Fitting a nanobody to an S4-like RNA binding protein

The site on this S4-like RNA binding protein from Mycoplasmatota poses a mixed chemical problem. Across a strand, a helix and nearby loops, greasy side chains lie among charges and exposed backbone, and a binder has to cover the greasy parts without leaving polar groups unpartnered.

Target sequence: MELPIKTESIKISQVLKMCNIVETGGQSKMFLENNVVTINGKRTISKSSKARPGDFIWINDKEVIEIVEVY

Starting nanobody: EVQLVESGGGVVQPGGSLRLSCVASRIISSIKLMAWYRQTPGNQRDWLATIYANDNTLYADSVKGRFTVSRDNAKNTVYLQMNSLRPEDTALYYCRDLWRLYWGQGTLVTVSS

Predicted structure:
Amino acid sequence: MELPIKTESIKISQVLKMCNIVETGGQSKMFLENNVVTINGKRTISKSSKARPGDFIWINDKEVIEIVEVY
Amino acid sequence: EVQLVESGGGVVQPGGSLRLSCVASRIISSIKLMAWYRQTPGNQRDWLATIYANDNTLYADSVKGRFTVSRDNAKNTVYLQMNSLRPEDTALYYCRDLWRLYWGQGTLVTVSS
């Protein structure tokens, strides 16, 4: 999966919302607490953690999201 | 088997409008994360628009305000409404499934007086 952004970075909570994994920031916090989510192999539990173009987000070692830059 | 089929291309005058369609096979795509691109000869494909799984949309500056991406889940179809067309919009237009990373075959749009 490729997730395009026009910004320098994106919060993990916004990634989860744009993929329709969660609907709210509160649901993002609960999701990160109850699932293994990594950004470039680093476990992420803060909903404000950021990903940048070229980063890979893994969810439970099954789903991969690549952040890509678009203009 | 796996098919994204664009249609609706053609010849139109400057200032005109076209609506492109991208019909996806339900076997391979639920059209959750879809994008439109275009390509002119000798150039890379340029990103135009994305429709995200939560229905948010994002547009390239070159088309913002003129193009609108939309989705019809009942028809498993994504649309690109193109208004105020210019000669520089002449290109081969592709849809892409960003979830599964599939490309369509393209539909040609020619804008000429």

All structures here are modeled, and every effect on binding is an estimate that no experiment has checked. Residues are numbered sequentially along each chain, without an antibody numbering scheme. Each step makes one mutation in the template, meaning the best nanobody so far, and is judged against it.

Step 1. Q: Is W99Y predicted to be harmful or helpful to the complex? A: Very harmful. In the template, W99 of CDR3 rests against M1 at the start of the target's first strand. With tyrosine, the nanobody finds no reliable placement. The smaller ring or its polar hydroxyl may suit the greasy methionine poorly, but this step cannot tell the two apart.

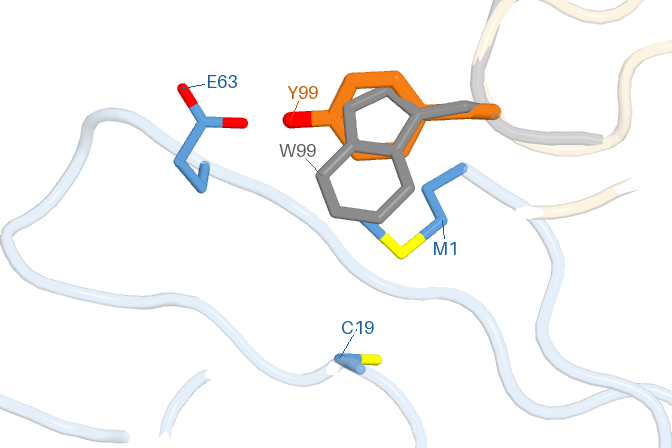
W99Y laid onto the template's pose near target M1, C19 and E63, with the old side chain gray, the new one orange and target residues blue. These views use one predicted model apiece and draw its polar contacts as dashes; a bond that most other predictions lack is treated as absent in the text.

Step 2. Q: True or false: relative to the template, Y59V is predicted to favor binding. A: False; it is expected to disfavor binding strongly. Y59 of CDR2 hydrogen-bonds to target K6 through its backbone, and the valine variant has no dependable binding mode. Valine has the same backbone groups, so the contact does not explain the loss. The ring may help support the nanobody's own structure.

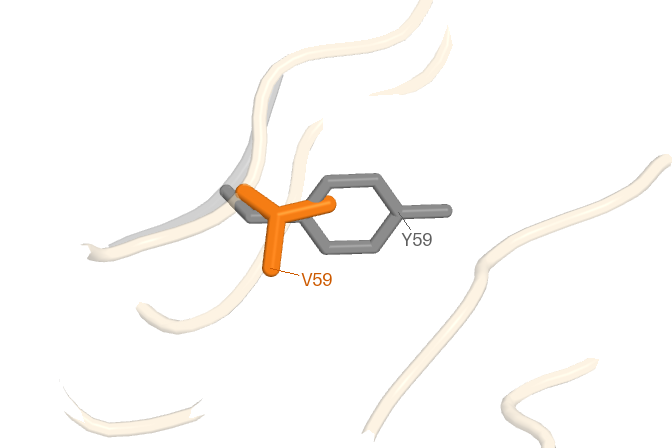
Close-up of Y59V, with no target residue near enough to be drawn.

Step 3. Q: So if I introduce L33I, does predicted binding go down? A: No, it goes up. At this CDR1 position, leucine and isoleucine both lie against target M1 and L3, a hydrophobic patch on the strand. The partners are unchanged, so they leave the gain unexplained, though branching closer to the backbone may give a better fit. The L33I variant becomes the template.

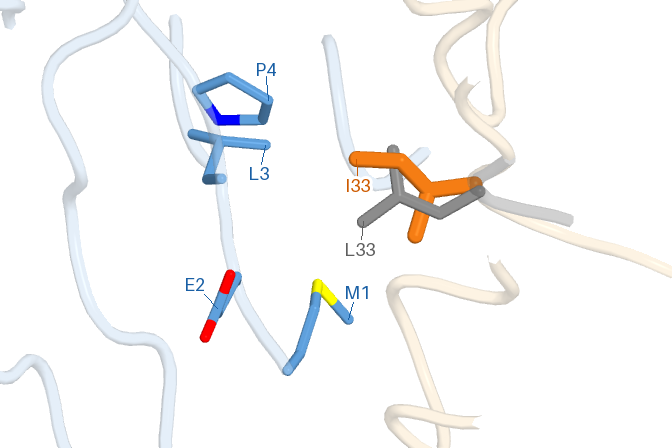
L33I beside target M1, E2, L3 and P4.

Step 4. Q: With I33 in place, is W99Y expected to harm or help the complex? A: It is again very harmful. W99 still leans on target M1 in the new template, and tyrosine again leaves the placement uncertain. The change at position 33 does nothing evident to rescue it.

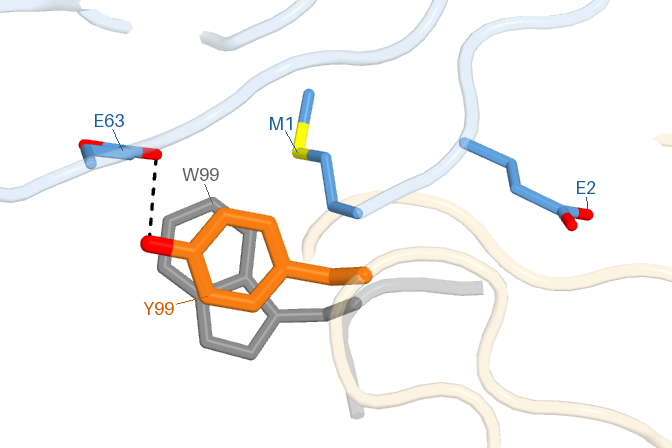
W99Y with target M1, E2 and E63.

Step 5. Q: True or false: L58I should favor binding in the model. A: False; predicted binding falls sharply. L58 of CDR2 sits against target I5 and K6, where the strand gives way to a loop. With isoleucine, no convincing complex forms. The two residues are equal in size and similarly greasy, so shape is the likely cause: a swap that helps at position 33 need not help elsewhere.

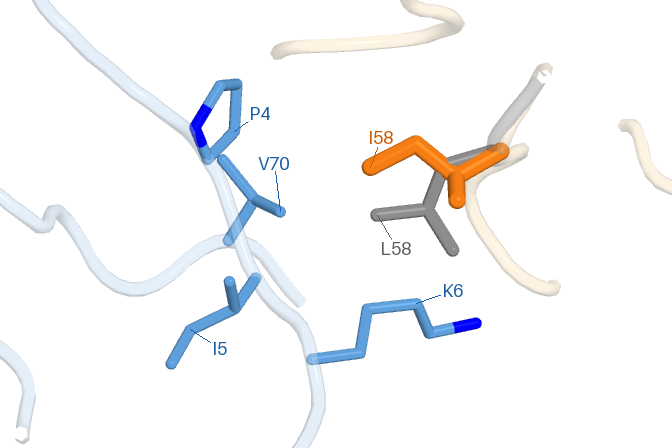
L58I laid onto the template's pose, with target P4, I5, K6 and V70.

Step 6. Q: If I introduce N56D, does computed binding drop? A: No, it rises. N56 of CDR2 only grazes Q14 on the target helix, and aspartate brushes both Q14 and M18. Such light contacts hardly explain the gain. The mutation keeps the shape and adds a negative charge, which may suit a helix that carries K17, although no salt bridge appears. N56D joins L33I in the template.

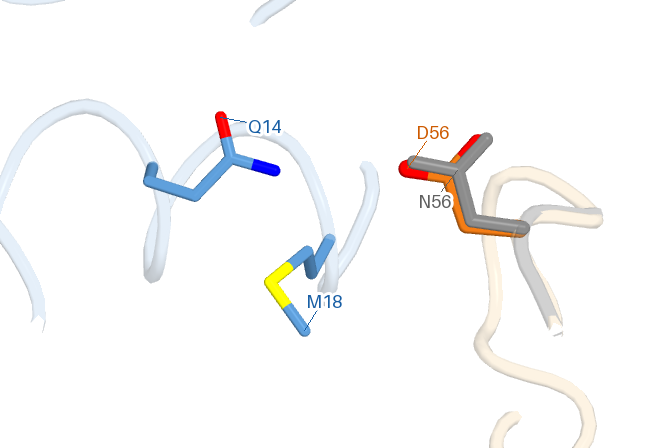
N56D next to target Q14 and M18.

Step 7. Q: Is Y52W harmful or helpful to the modeled complex? A: Very harmful. Y52 of CDR2 bridges strand and helix, its ring against target L3, P4 and M18 and its hydroxyl bonded to the P4 backbone. The tryptophan variant docks differently, with W52 touching target N40 and hydrogen-bonding to the backbone of target G54. The larger ring, which lacks the hydroxyl, probably cannot fill the original role.

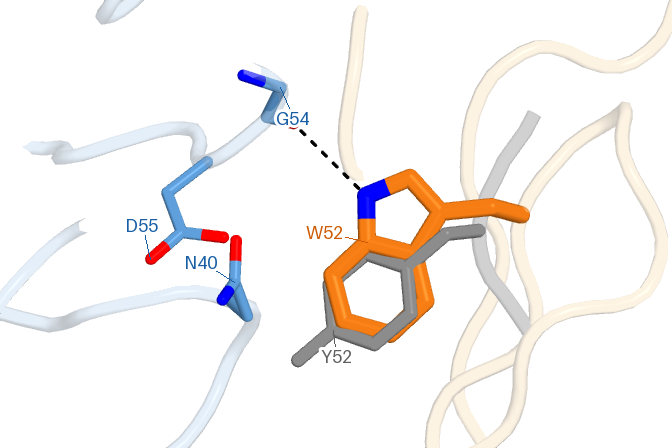
Y52W, with the template laid onto the variant's pose, near target N40, G54 and D55.

Step 8. Q: True or false: W99F is predicted to favor binding. A: False; binding is expected to stay about the same. Phenylalanine covers target M1 as tryptophan does, so a smaller ring seems sufficient. Since tyrosine differs from phenylalanine only by a hydroxyl, that group is the likely trouble in steps 1 and 4. The template keeps W99.

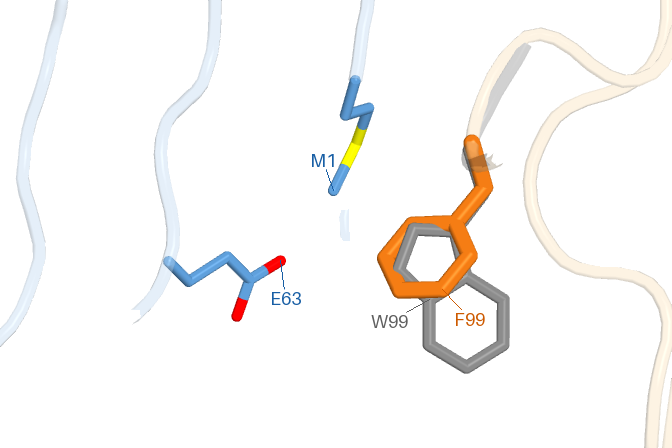
W99F with target M1 and E63.

Step 9. Q: So if I introduce L101G, does predicted binding go down? A: Yes, it drops. L101 of CDR3 lies against target E2, whose side chain has a nonpolar stem as well as a charged tip. Glycine makes no lasting contact with the target. The lost packing probably accounts for the drop, perhaps together with a floppier loop.

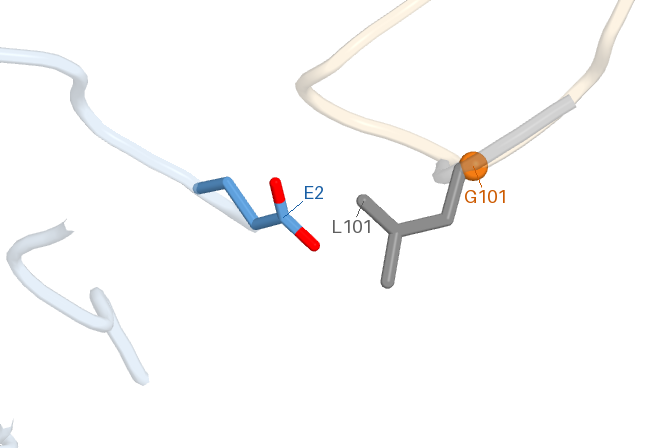
L101G beside target E2.

Step 10. Q: Does the model find A53V harmful or helpful? A: Very harmful. A53 of CDR2 nestles against target C19 and shares a backbone-to-backbone hydrogen bond with M18 at the end of the helix. Valine keeps these contacts and also reaches target N20. No lost contact explains the result, but the extra methyl groups may crowd a spot where the two backbones come close.

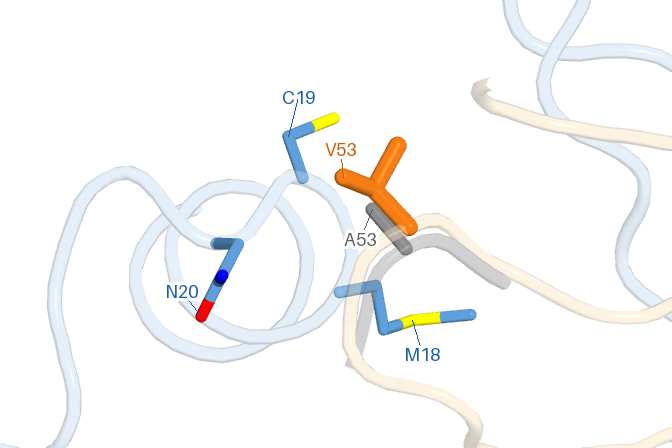
A53V with target M18, C19 and N20.

Step 11. Q: True or false: L98V would favor binding, as computed. A: False; the predicted loss is large. L98 of CDR3 pairs its backbone with that of target E2 and lays its side chain on P4. The valine variant does not settle into a trustworthy complex. Its shorter side chain may fail to reach the proline while the backbones stay paired.

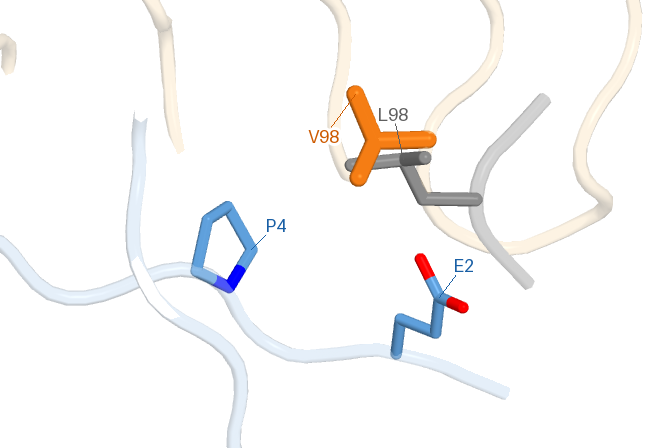
L98V near target E2 and P4.

Step 12. Q: If I introduce R96Y, is binding expected to fall? A: Yes, it falls. R96 of CDR3 forms a salt bridge with target E2. Tyrosine still hydrogen-bonds to that glutamate, but it carries no positive charge. A neutral donor appears to be only a partial substitute for an opposite charge here.

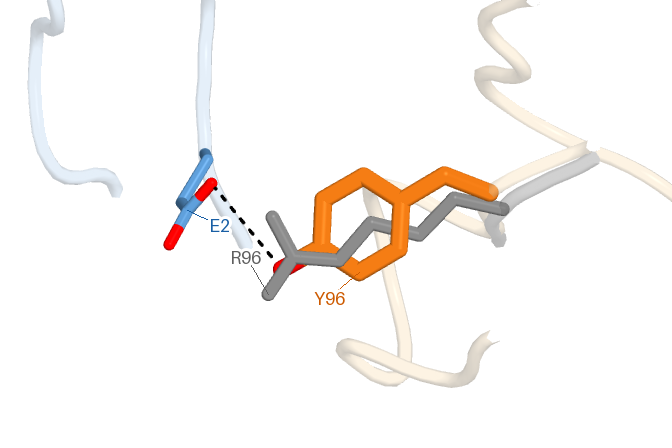
R96Y with target E2.

Step 13. Q: Is L98F predicted to harm or help the complex? A: It is harmful. Phenylalanine keeps the backbone bond to target E2 and presses on both E2 and P4, but other contacts shift. Nanobody I33 trades target M1 for P4, and nanobody Y37 gains a hydrogen bond to the backbone of target V70. Meanwhile, nanobody T50 leaves P4, and nanobody N54 loses its backbone bond to target M18. The bulky ring seems to make room for itself at a cost to CDR2.

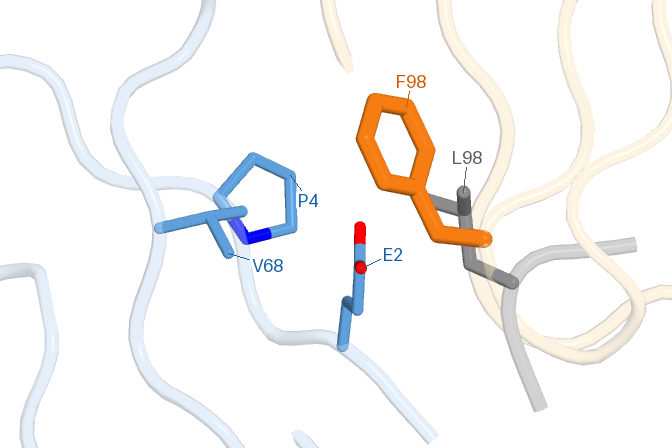
L98F among target E2, P4 and V68.

Step 14. Q: True or false: I33Y is expected to favor binding. A: False; it should weaken binding greatly. In the current template, I33 rests on target M1. With tyrosine there, the model gives no credible arrangement of the two proteins. A long ring with a polar tip is probably a poor match for this greasy spot.

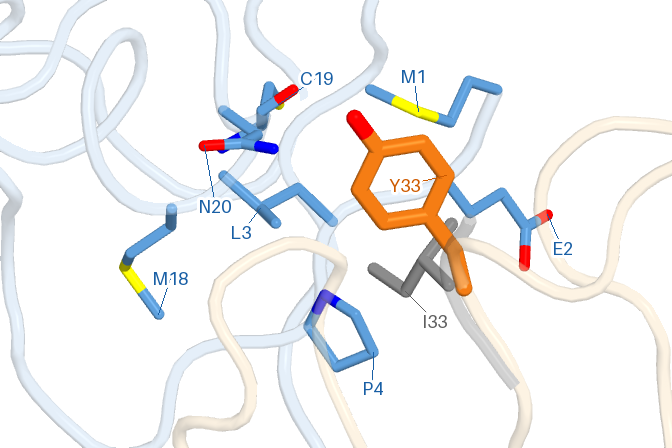
I33Y with target M1 through P4 and M18 through N20.

Step 15. Q: So if I introduce I33L, restoring the starting residue, does predicted binding go down? A: Yes, steeply. Leucine touches target M1 and L3, whereas the template's isoleucine touches only M1, so the contacts do not account for the loss. The direction agrees with step 3, now with D56 present, and suggests that side-chain shape matters more here than an extra neighbor.

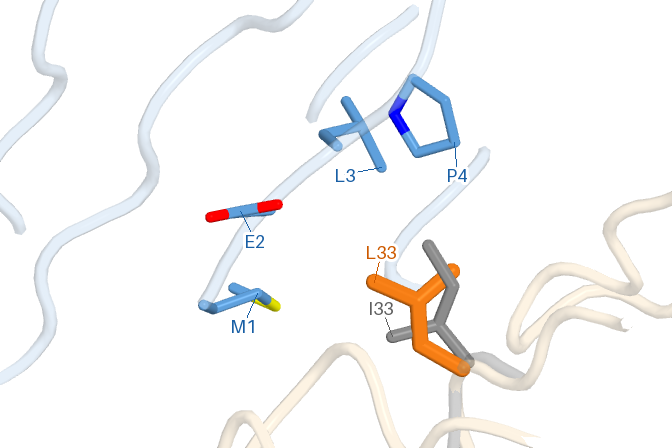
I33L beside target M1, E2, L3 and P4.

Step 16. Q: Is D56H harmful or helpful to the predicted complex? A: Very harmful. D56 skims target Q14 and M18, while histidine skims only M18, and nanobody L58 also loses its contact with target I5. Histidine removes the negative charge and adds bulk, and either could unsettle CDR2. Aspartate's edge over the similarly sized asparagine suggests that charge plays a part.

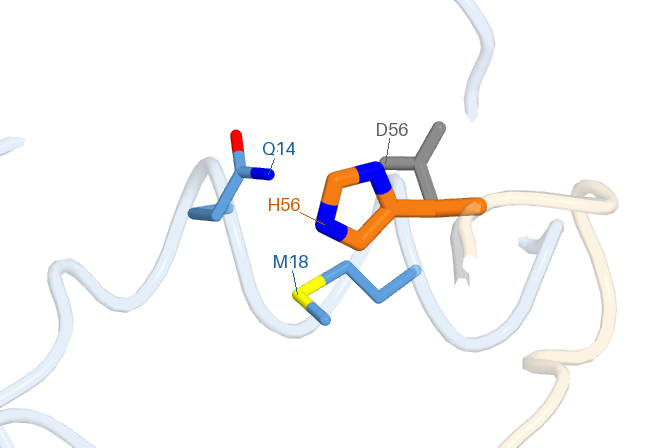
D56H near target Q14 and M18.

Step 17. Q: True or false: the model would have N54E favor binding. A: False; it is predicted to disfavor binding strongly. N54 of CDR2 fits against K17 and M18 of the target helix, bonding to the K17 backbone through its side chain and to the M18 backbone through its own. With glutamate, no reliable complex emerges. Glutamate is longer and cannot donate a side-chain hydrogen bond to a backbone carbonyl, which may outweigh any attraction to the lysine.

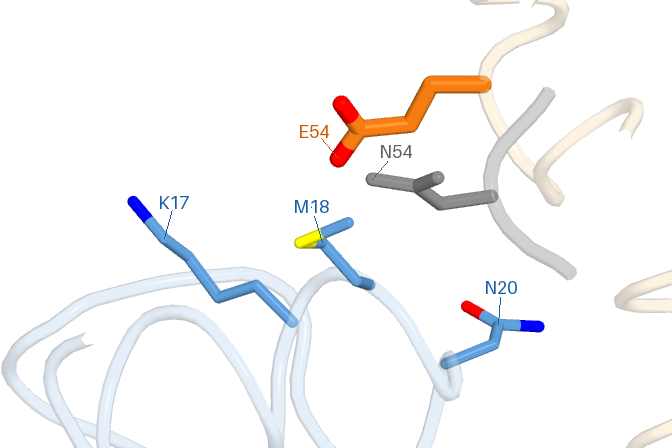
N54E with target K17, M18 and N20.

Step 18. Q: If I introduce Y52M, does modeled binding decline? A: Yes, by a wide margin. Tyrosine's contacts with target L3, P4 and M18 disappear as the nanobody takes up a different position, with M52 against target N40. Methionine is greasy but has neither ring nor hydroxyl. Together with step 7, this suggests that hydrophobicity alone cannot anchor this position.

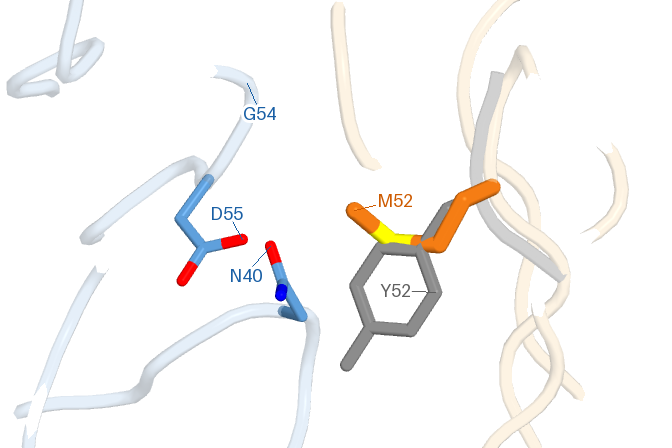
Y52M, with the template laid onto the variant's pose, near target N40, G54 and D55.

Step 19. Q: Is N54R expected to be harmful or helpful to the complex? A: Very harmful. The template's close fit to target K17 and M18 gives way to an uncertain placement. Arginine can donate hydrogen bonds, but it is long and brings a positive charge near K17. Since both charges fare badly here, the short, neutral amide is probably what suits the helix end.

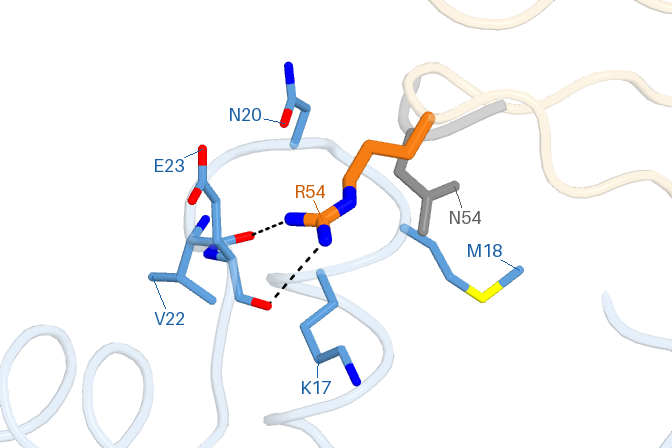
N54R with target K17, M18, N20, V22 and E23.

The best design overall carries L33I and N56D. It is predicted to bind far better than the starting nanobody, and its interface is modeled with confidence.

Final nanobody: EVQLVESGGGVVQPGGSLRLSCVASRIISSIKIMAWYRQTPGNQRDWLATIYANDDTLYADSVKGRFTVSRDNAKNTVYLQMNSLRPEDTALYYCRDLWRLYWGQGTLVTVSS

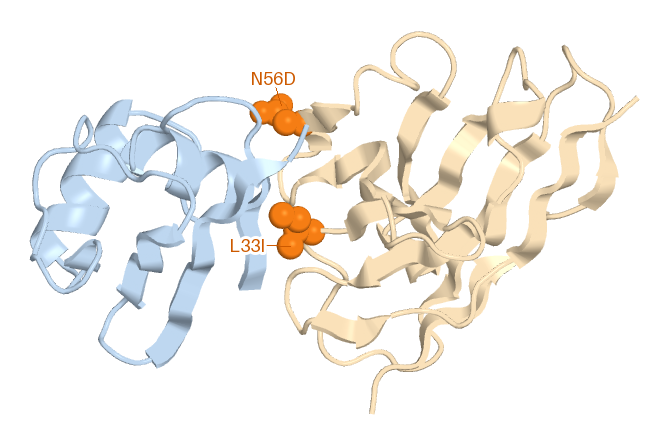
The whole final complex, with the target pale blue, the nanobody pale orange and the side chains that differ from the start as orange spheres.

What does this target want from a binder? Along its first strand, the predictions favor closely fitted hydrophobic side chains: isoleucine at nanobody position 33 and tryptophan or phenylalanine at 99 for target M1, leucine at 98 for P4, and leucine at 58 for I5 and K6. Target E2 is best met by the charge of R96, the side chain of L101 and the backbone of L98.

Toward the helix, the predictions favor tyrosine at 52 to link strand and helix, a small alanine at 53, asparagine at 54 for the exposed backbone, and aspartate at 56. They also favor keeping Y59. Nanobody T50 on target P4, W47 on K6, V70 and Y71, and the salt bridge from D61 to K6 complete the interface, though no step tests them.

The predictions argue against tyrosine at 33 or 99, added bulk at 53, 56 or 98, shorter side chains at 98 or 101, long charged residues at 54, and losing the charge at 96. Even leucine and isoleucine should not be treated as interchangeable on this surface.